Student: The target is a DUF3850 domain-containing protein from Lactococcus.

Target sequence: MKTHELKLEIKYFDDVKSGKKNFEIRKNDRDFQVGDILELKAYAGRESAAEESLDIDYVWTQHLYEEGYDVWENCEEELADIIKVKVTDIILPKAWWSILNKFGINNGPVMTKSGFMFSPKEVLTVLEDYFSTERLPNGCVILGIEVVK

Starting binder: GEEERIREIYEMIKSRLEKLIDSGDMIIFLDEDGVIEINLSNLSKNLQIVKDVVDEVEDENGDVEIPFLSQEDGDSALILIVIYPKN

Structure prediction before any mutation:
Amino acid sequence: MKTHELKLEIKYFDDVKSGKKNFEIRKNDRDFQVGDILELKAYAGRESAAEESLDIDYVWTQHLYEEGYDVWENCEEELADIIKVKVTDIILPKAWWSILNKFGINNGPVMTKSGFMFSPKEVLTVLEDYFSTERLPNGCVILGIEVVK
Amino acid sequence: GEEERIREIYEMIKSRLEKLIDSGDMIIFLDEDGVIEINLSNLSKNLQIVKDVVDEVEDENGDVEIPFLSQEDGDSALILIVIYPKN
Repeated sequence: MKTHELKLEIKYFDDVKSGKKNFEIRKNDRDFQVGDILELKAYAGRESAAEESLDIDYVWTQHLYEEGYDVWENCEEELADIIKVKVTDIILPKAWWSILNKFGINNGPVMTKSGFMFSPKEVLTVLEDYFSTERLPNGCVILGIEVVK
Repeated sequence: GEEERIREIYEMIKSRLEKLIDSGDMIIFLDEDGVIEINLSNLSKNLQIVKDVVDEVEDENGDVEIPFLSQEDGDSALILIVIYPKN
């Protein structure tokens, strides 16, 4: 079991924390394994956390309660909000391509052998948003995740 | 090669599930992309049988990982098995 520290854009933070978003798309430069822990640190930036090719300033963020409203505020890295998740499943590009071609995105959820269930439509939305493609880039993976307390 | 290894794994799975093929509860084939496709009916009876066979073959063949993906439609499912080599 390894623990990986990763950046998470704040627009996904609440959905990941609640379990509404149960997957992450990442470059597999960390040799992710089922059972590994991801420490997802909140940040505000213009690029996906899966984008490594740009030198951009990531701004660490924390969730604060101000004037009766929840807000995201810039902070030092050690104060950034963190979600701990466990990797439950790993879906590789060939499997994702098979999902698109055989199941289709509108035919309901897909389940793995372990019982991890996900929505191909939700995965495709993230792929198009950050990668402008329906394909999972080679070298990337879809990680099934479950929040750990 | 990899194609030959995938076909070997496919034949192992197919042979252990032959009773489901004979009963008409399962259609299984290896497609041109090396993906095993299974059309399975009577899910309440048969899904765990398929899962158990896939786990068994994976345990016996330490050079591969054999994840599968399913999408259910009532008491039937389409199952895709994608075989990956271990490093």

Tutor: Every structure and change in binding discussed here is a prediction, with no measurement behind it.

Student: Is the binder's V82E variant predicted to improve on the starting sequence?

Tutor: No, they are roughly equal. In a binder loop, Val82 rests against the target's Lys94 and Ala95. Glutamate keeps both contacts and adds a hydrogen bond to target Ser98, but binder Tyr84 loses its bond to the Ala95 backbone. Gains and losses may cancel, and the starting binder remains the parent sequence.

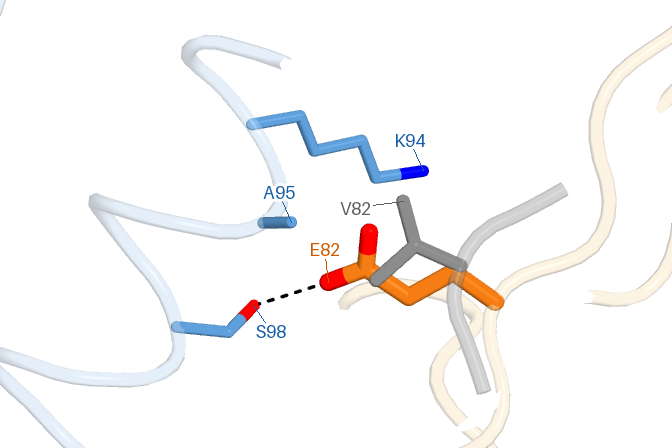
V82E beside target Lys94, Ala95 and Ser98, with the old side chain gray, the new one orange and target residues blue. The close-ups each come from a single predicted structure, whose polar contacts are dashed; the text follows the consensus of the predictions, so the two can differ.

Student: Does K51I with S70T weaken the interaction?

Tutor: Yes, the predicted interaction is far weaker. Ser70, in the binder's third strand, pairs backbone to backbone with target Met111, while Lys51, in its second helix, only grazes target Lys113. The variant cannot be placed reliably on the target, so contacts cannot show which replacement does the harm.

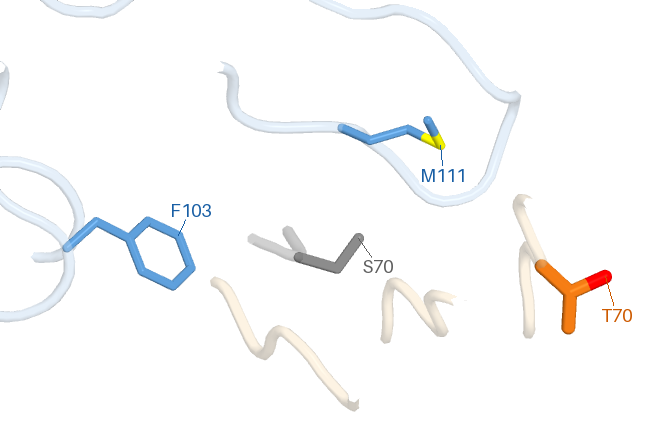
S70T overlaid on the parent's pose, near target Phe103 and Met111.

Student: Should I expect K51F alone to boost binding?

Tutor: No, expect a steep decline. Again no trustworthy complex emerges, and losing a glancing touch with target Lys113 hardly explains that. An aromatic ring in place of the charged side chain might disturb the binder's helix or its approach to the target.

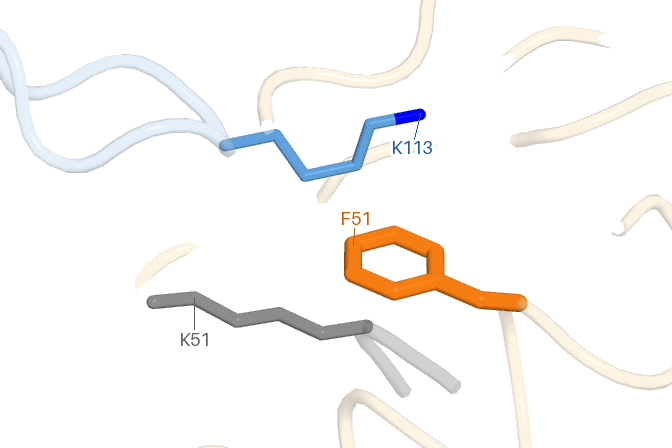
K51F overlaid on the parent's pose, near target Lys113.

Student: So if I introduce E58R and L80Y, does binding go down?

Tutor: Yes, it is predicted to drop. Glu58, in the binder's second helix, forms a salt bridge with target Lys113, whereas arginine puts two positive charges close together. In the fourth strand, Leu80 touches target Ser98, Lys102 and Phe103, and tyrosine keeps only the last two. Binder Glu37 also loses its salt bridge to Lys102, though others form. Repulsion is a plausible cause, but either replacement could contribute.

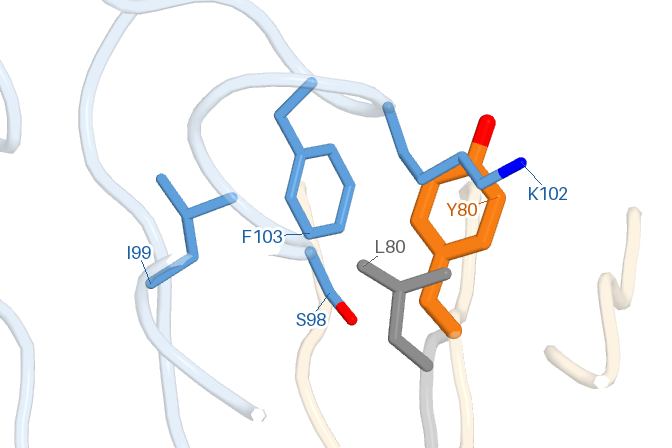
L80Y among target Ser98, Ile99, Lys102 and Phe103.

Student: Is Q71F with L78W predicted to improve on the parent sequence?

Tutor: No, it comes out about level. Gln71, in the binder's third strand, hydrogen-bonds to the backbone of target Asn107 and Gly108. A phenylalanine ring cannot make those bonds, but it lies against the same loop. In the fourth strand, Trp78 keeps leucine's contact with target Phe103 and also reaches Lys102. Extra packing may make up for the lost bonds.

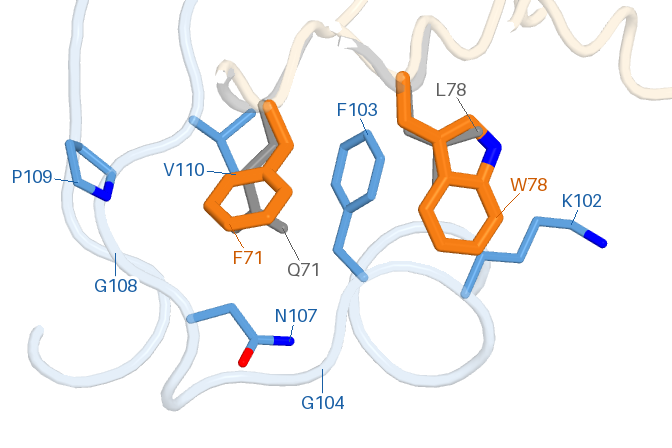
Q71F and L78W with target Lys102, Phe103, Asn107 and Gly108.

Student: Does E58R paired with L80F weaken the interaction?

Tutor: Yes, severely, according to the prediction. There is no dependable bound structure to inspect. Arginine again removes an acidic partner of target Lys113, and a rigid ring may fit poorly where binder Leu80 meets the target helix. Their separate effects remain unknown.

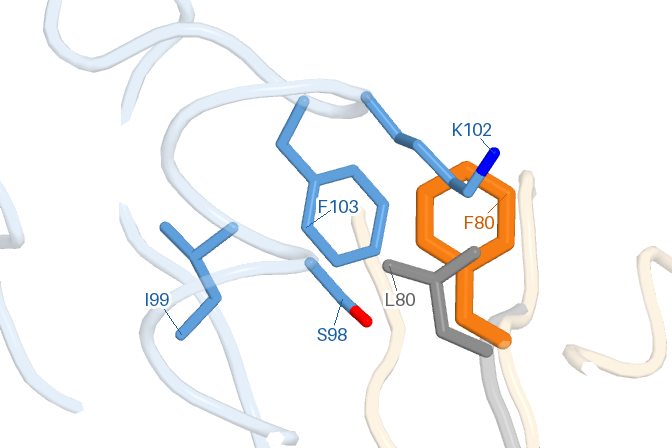
L80F beside target Ser98, Ile99, Lys102 and Phe103.

Student: Should I expect a boost from L69V with Y84Q?

Tutor: No, expect essentially no change. In the binder's third strand, the shorter Val69 loses target Ala95 but still meets the hydrophobic patch of Ile99, Phe103 and Val110. In the binder loop, Gln84 retains target Leu92 while giving up Lys94 and the bond to the Ala95 backbone. Those lost contacts appear dispensable here.

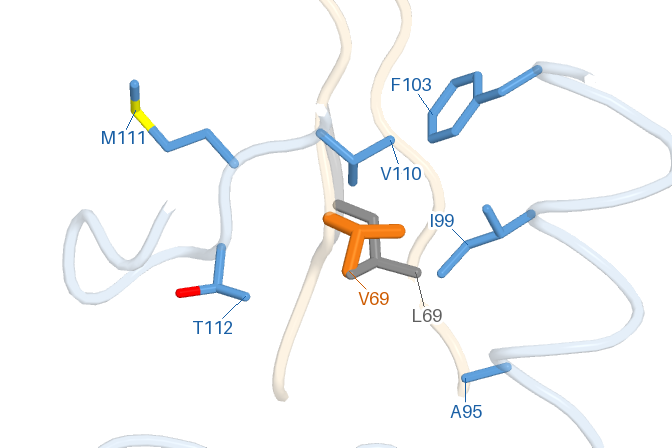
L69V facing target Ala95, Ile99, Phe103 and Val110.

Student: If I introduce V35Y, does binding go down?

Tutor: Yes, predicted binding falls. Val35, in the binder's second strand, only brushes target Lys94 and Ser98. Tyrosine presses against target Ser98 and Lys102, but binder Glu37 stops packing against Lys102 and binder Val82 loses target Ala95. The new contacts may come at the expense of existing ones.

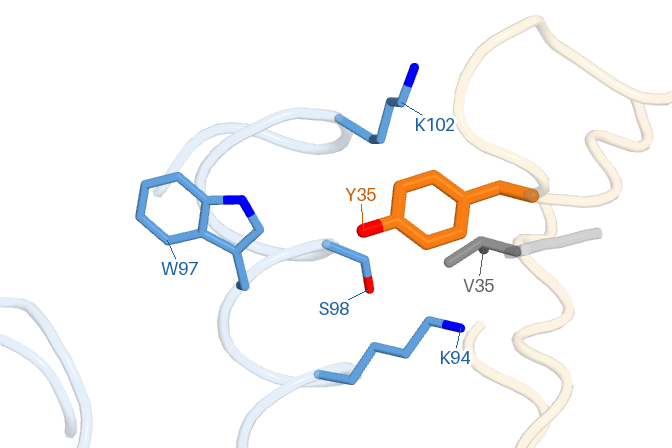
V35Y near target Lys94, Trp97, Ser98 and Lys102.

Student: Is V35P predicted to be an improvement?

Tutor: No, a step backward. Proline touches target Lys102, but binder Val82 again loses target Ala95, and binder Gln71 loses its hydrogen bond to target Asn107. Valine suits a strand, whereas proline restricts the backbone and lacks an amide hydrogen. Both replacements suggest that Val35 helps position the surrounding binder surface.

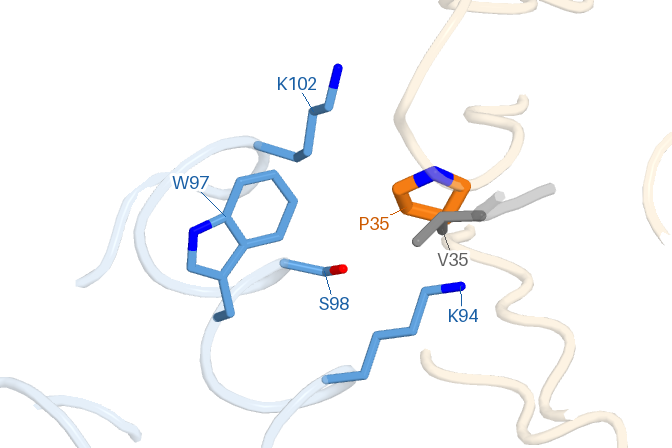
V35P near target Lys94, Trp97, Ser98 and Lys102.

Student: Does K51D with L80W weaken the interaction?

Tutor: Yes, the modelled interaction weakens greatly, leaving no credible bound arrangement. Aspartate reverses the charge at binder position 51, and tryptophan may be too bulky for Leu80's place against target Ser98, Lys102 and Phe103. Either could be responsible.

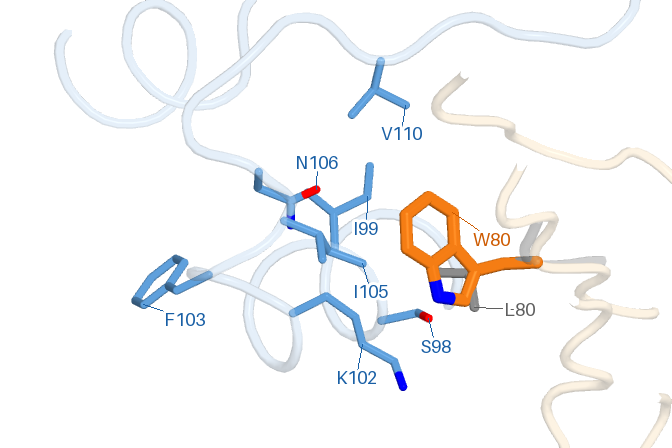
L80W with target Ser98, Ile99, Lys102, Phe103 and nearby residues.

Student: Should I expect S70Y to boost binding?

Tutor: Yes, a large boost is predicted. Binder Tyr70 preserves the backbone pairing with target Met111. It gives up serine's additional hydrogen bond to that backbone, but now lies against both Met111 and Thr112. The broad ring probably buries more surface along the target strand, and methionine's flexible, nonpolar side chain is a good partner for an aromatic group. This variant becomes the parent sequence.

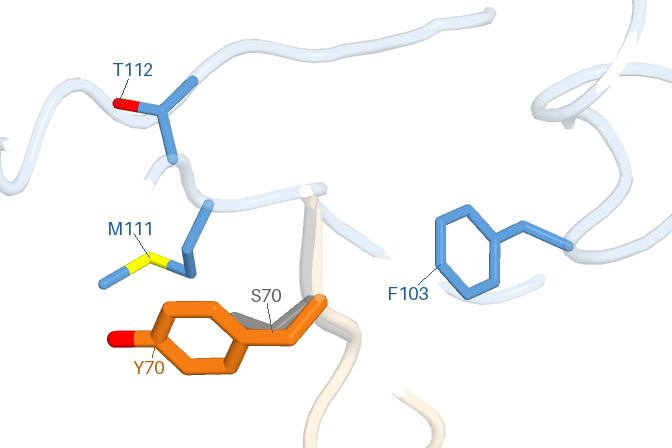
S70Y beside target Phe103, Met111 and Thr112.

Student: So if I add K51T and L78K, does binding go down?

Tutor: No, it is predicted to hold steady. Binder Lys51 rests against target Lys113 in this parent, and threonine does likewise, so lysine is not indispensable there. Binder Lys78 keeps the contact with target Phe103, presumably through its hydrocarbon stem, and hydrogen-bonds to the Lys102 backbone. With no clear gain, neither replacement is kept.

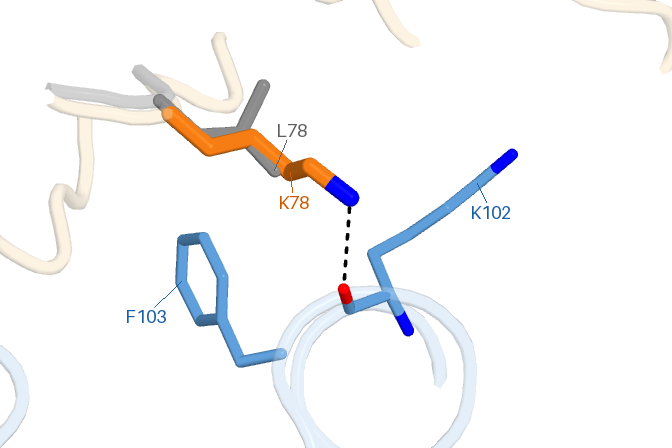
L78K beside target Lys102 and Phe103.

Student: Is F68L with Y70D predicted to improve on the parent sequence?

Tutor: No, it is a long step backward. Both binder positions keep their backbone bonds to the target, and Leu68 touches target Lys113 as phenylalanine does. Asp70 still meets target Met111 but loses Thr112. Exchanging a broad ring for a small charged group beside methionine seems the likelier cause, although the pair does not isolate it.

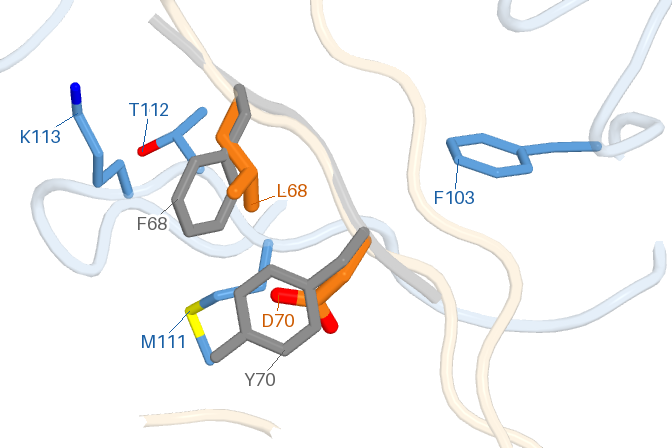
Y70D and F68L with target Phe103, Met111, Thr112 and Lys113.

Student: Does Y70F with Q71Y weaken the interaction?

Tutor: Yes, it weakens in the prediction. Binder Phe70 retains tyrosine's contacts with target Met111 and Thr112. Binder Tyr71 still bonds to the target backbone at Asn107, but no longer at Gly108, and binder Ile66 loses its backbone bond to target Lys113. Those bonds may matter, as may the missing hydroxyl at position 70.

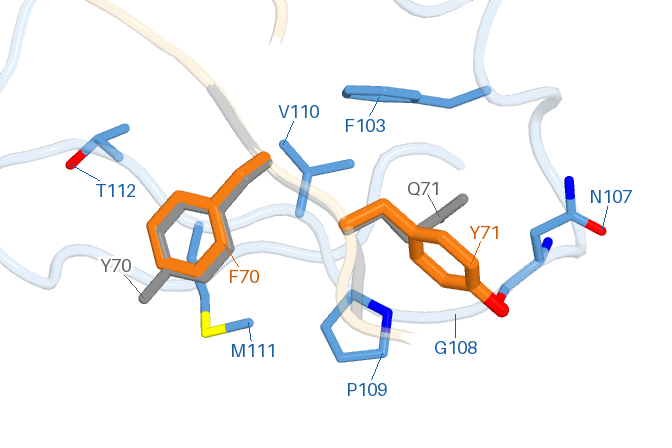
Q71Y and Y70F with target Phe103 and the stretch from Asn107 to Thr112.

Student: Should I expect F68L with V82L to boost binding?

Tutor: Yes, the prediction favors it. Binder Leu68 keeps its backbone bond and packing with target Lys113, and Leu82 keeps target Lys94 and Ala95. The gains appear elsewhere, as binder Leu78 reaches target Lys102 and binder Tyr84 settles against Lys94. That suggests a subtly better fit, though neither replacement can take sole credit. Both join S70Y in the parent sequence. Since F68L is acceptable here, Y70D looks more clearly responsible for the earlier decline.

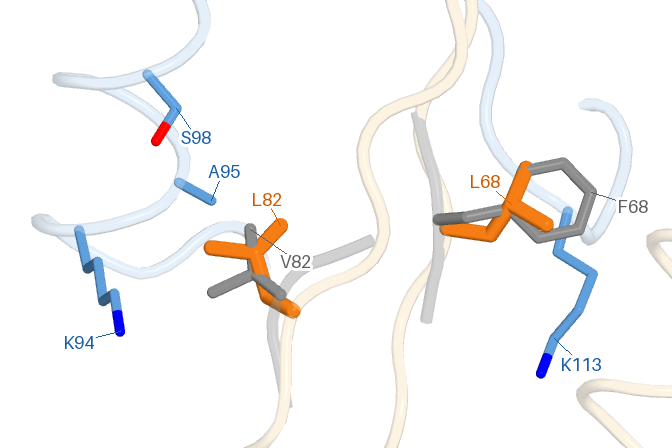
F68L and V82L with target Lys94, Ala95, Ser98 and Lys113.

Student: If I now introduce L69R, does binding go down?

Tutor: Yes, predicted binding drops sharply, and the binder's placement becomes unreliable. Its Leu69 normally sits against target Ile99, Phe103 and Val110. Arginine would push a long, charged side chain into that nonpolar patch, probably with little to repay the cost of shedding its water.

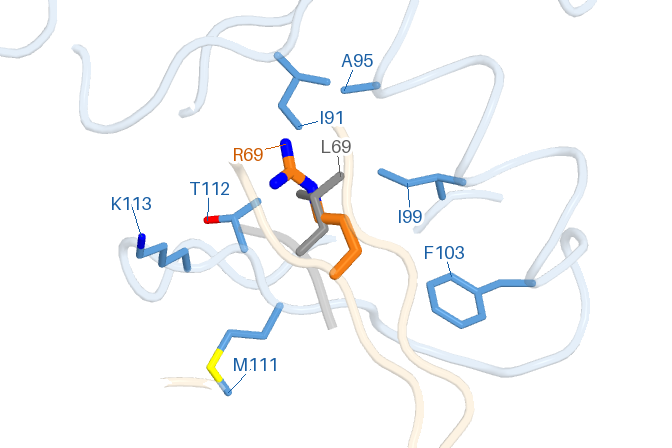
L69R with target Ala95, Ile99, Phe103 and nearby residues.

Student: Is L69N with L78D predicted to be an improvement?

Tutor: No, it is a setback. Binder Asn69 holds on to target Ile99 but loses Phe103 and Val110. Binder Asp78 loses target Lys102 and scarcely reaches Phe103. Both replacements trade leucine for a polar group, which likely leaves that aromatic ring less well covered.

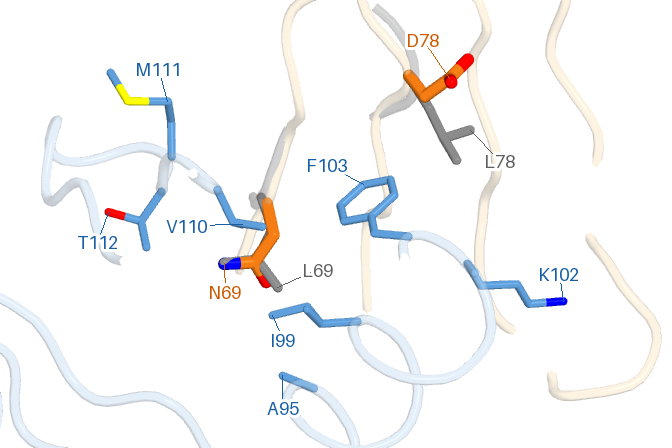
L69N and L78D around target Ile99, Lys102, Phe103 and Val110.

Student: Does Y70R with Q71E weaken the interaction?

Tutor: Yes, it is expected to weaken. Binder Arg70 keeps the pairing and packing with target Met111 and even adds a bond to the Thr112 backbone. Binder Glu71, however, loses the bonds to target Asn107 and Gly108, plausibly because a carboxylate cannot donate hydrogen bonds as glutamine's amide does. Losing the tyrosine ring may also contribute.

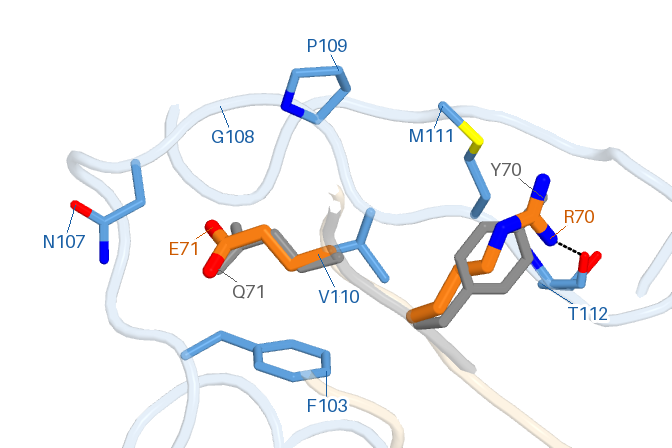
Y70R and Q71E with target Phe103, Asn107, Gly108, Met111 and Thr112.

Student: Which sequence comes out best overall?

Tutor: The one carrying F68L, S70Y and V82L, which is predicted to bind far better than the start and has a confidently modelled interface.

Final binder: GEEERIREIYEMIKSRLEKLIDSGDMIIFLDEDGVIEINLSNLSKNLQIVKDVVDEVEDENGDVEIPLLYQEDGDSALILILIYPKN

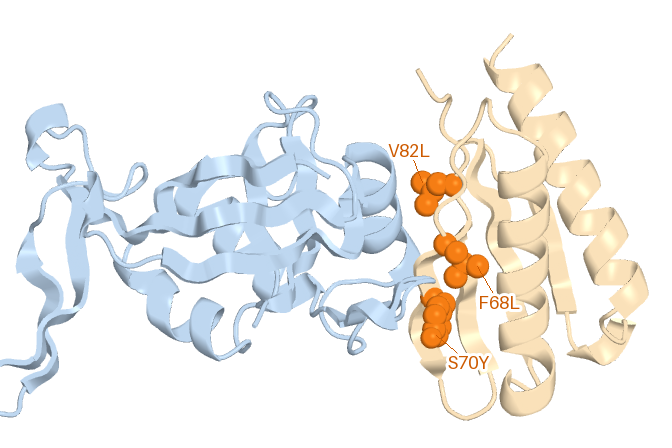
The whole final complex, with the target pale blue, the binder pale orange and the side chains that differ from the start as orange spheres.

Student: What does this target want from a binder?

Tutor: The predictions favor a strand that pairs with the target backbone at Lys113 and Met111 through binder positions 68 and 70, with tyrosine at 70 giving the clearest gain. Position 69 prefers an aliphatic side chain against target Ile99, Phe103 and Val110. Leucines at binder positions 78, 80 and 82 cover the target helix, though 78 also accepts tryptophan or lysine in paired replacements. Around this core, binder Gln71 bonds to the target loop, binder Asp31 and Glu37 pair with target Lys102, and binder Asp55 and Glu58 pair with target Lys113.

In the binder, the predictions argue against arginine at 69, phenylalanine at 51, and tyrosine or proline at 35. With less certainty, because the evidence comes from paired replacements, they also disfavor aspartate at 70 or 78, asparagine at 69, glutamate at 71, arginine at 58 and aromatic rings at 80.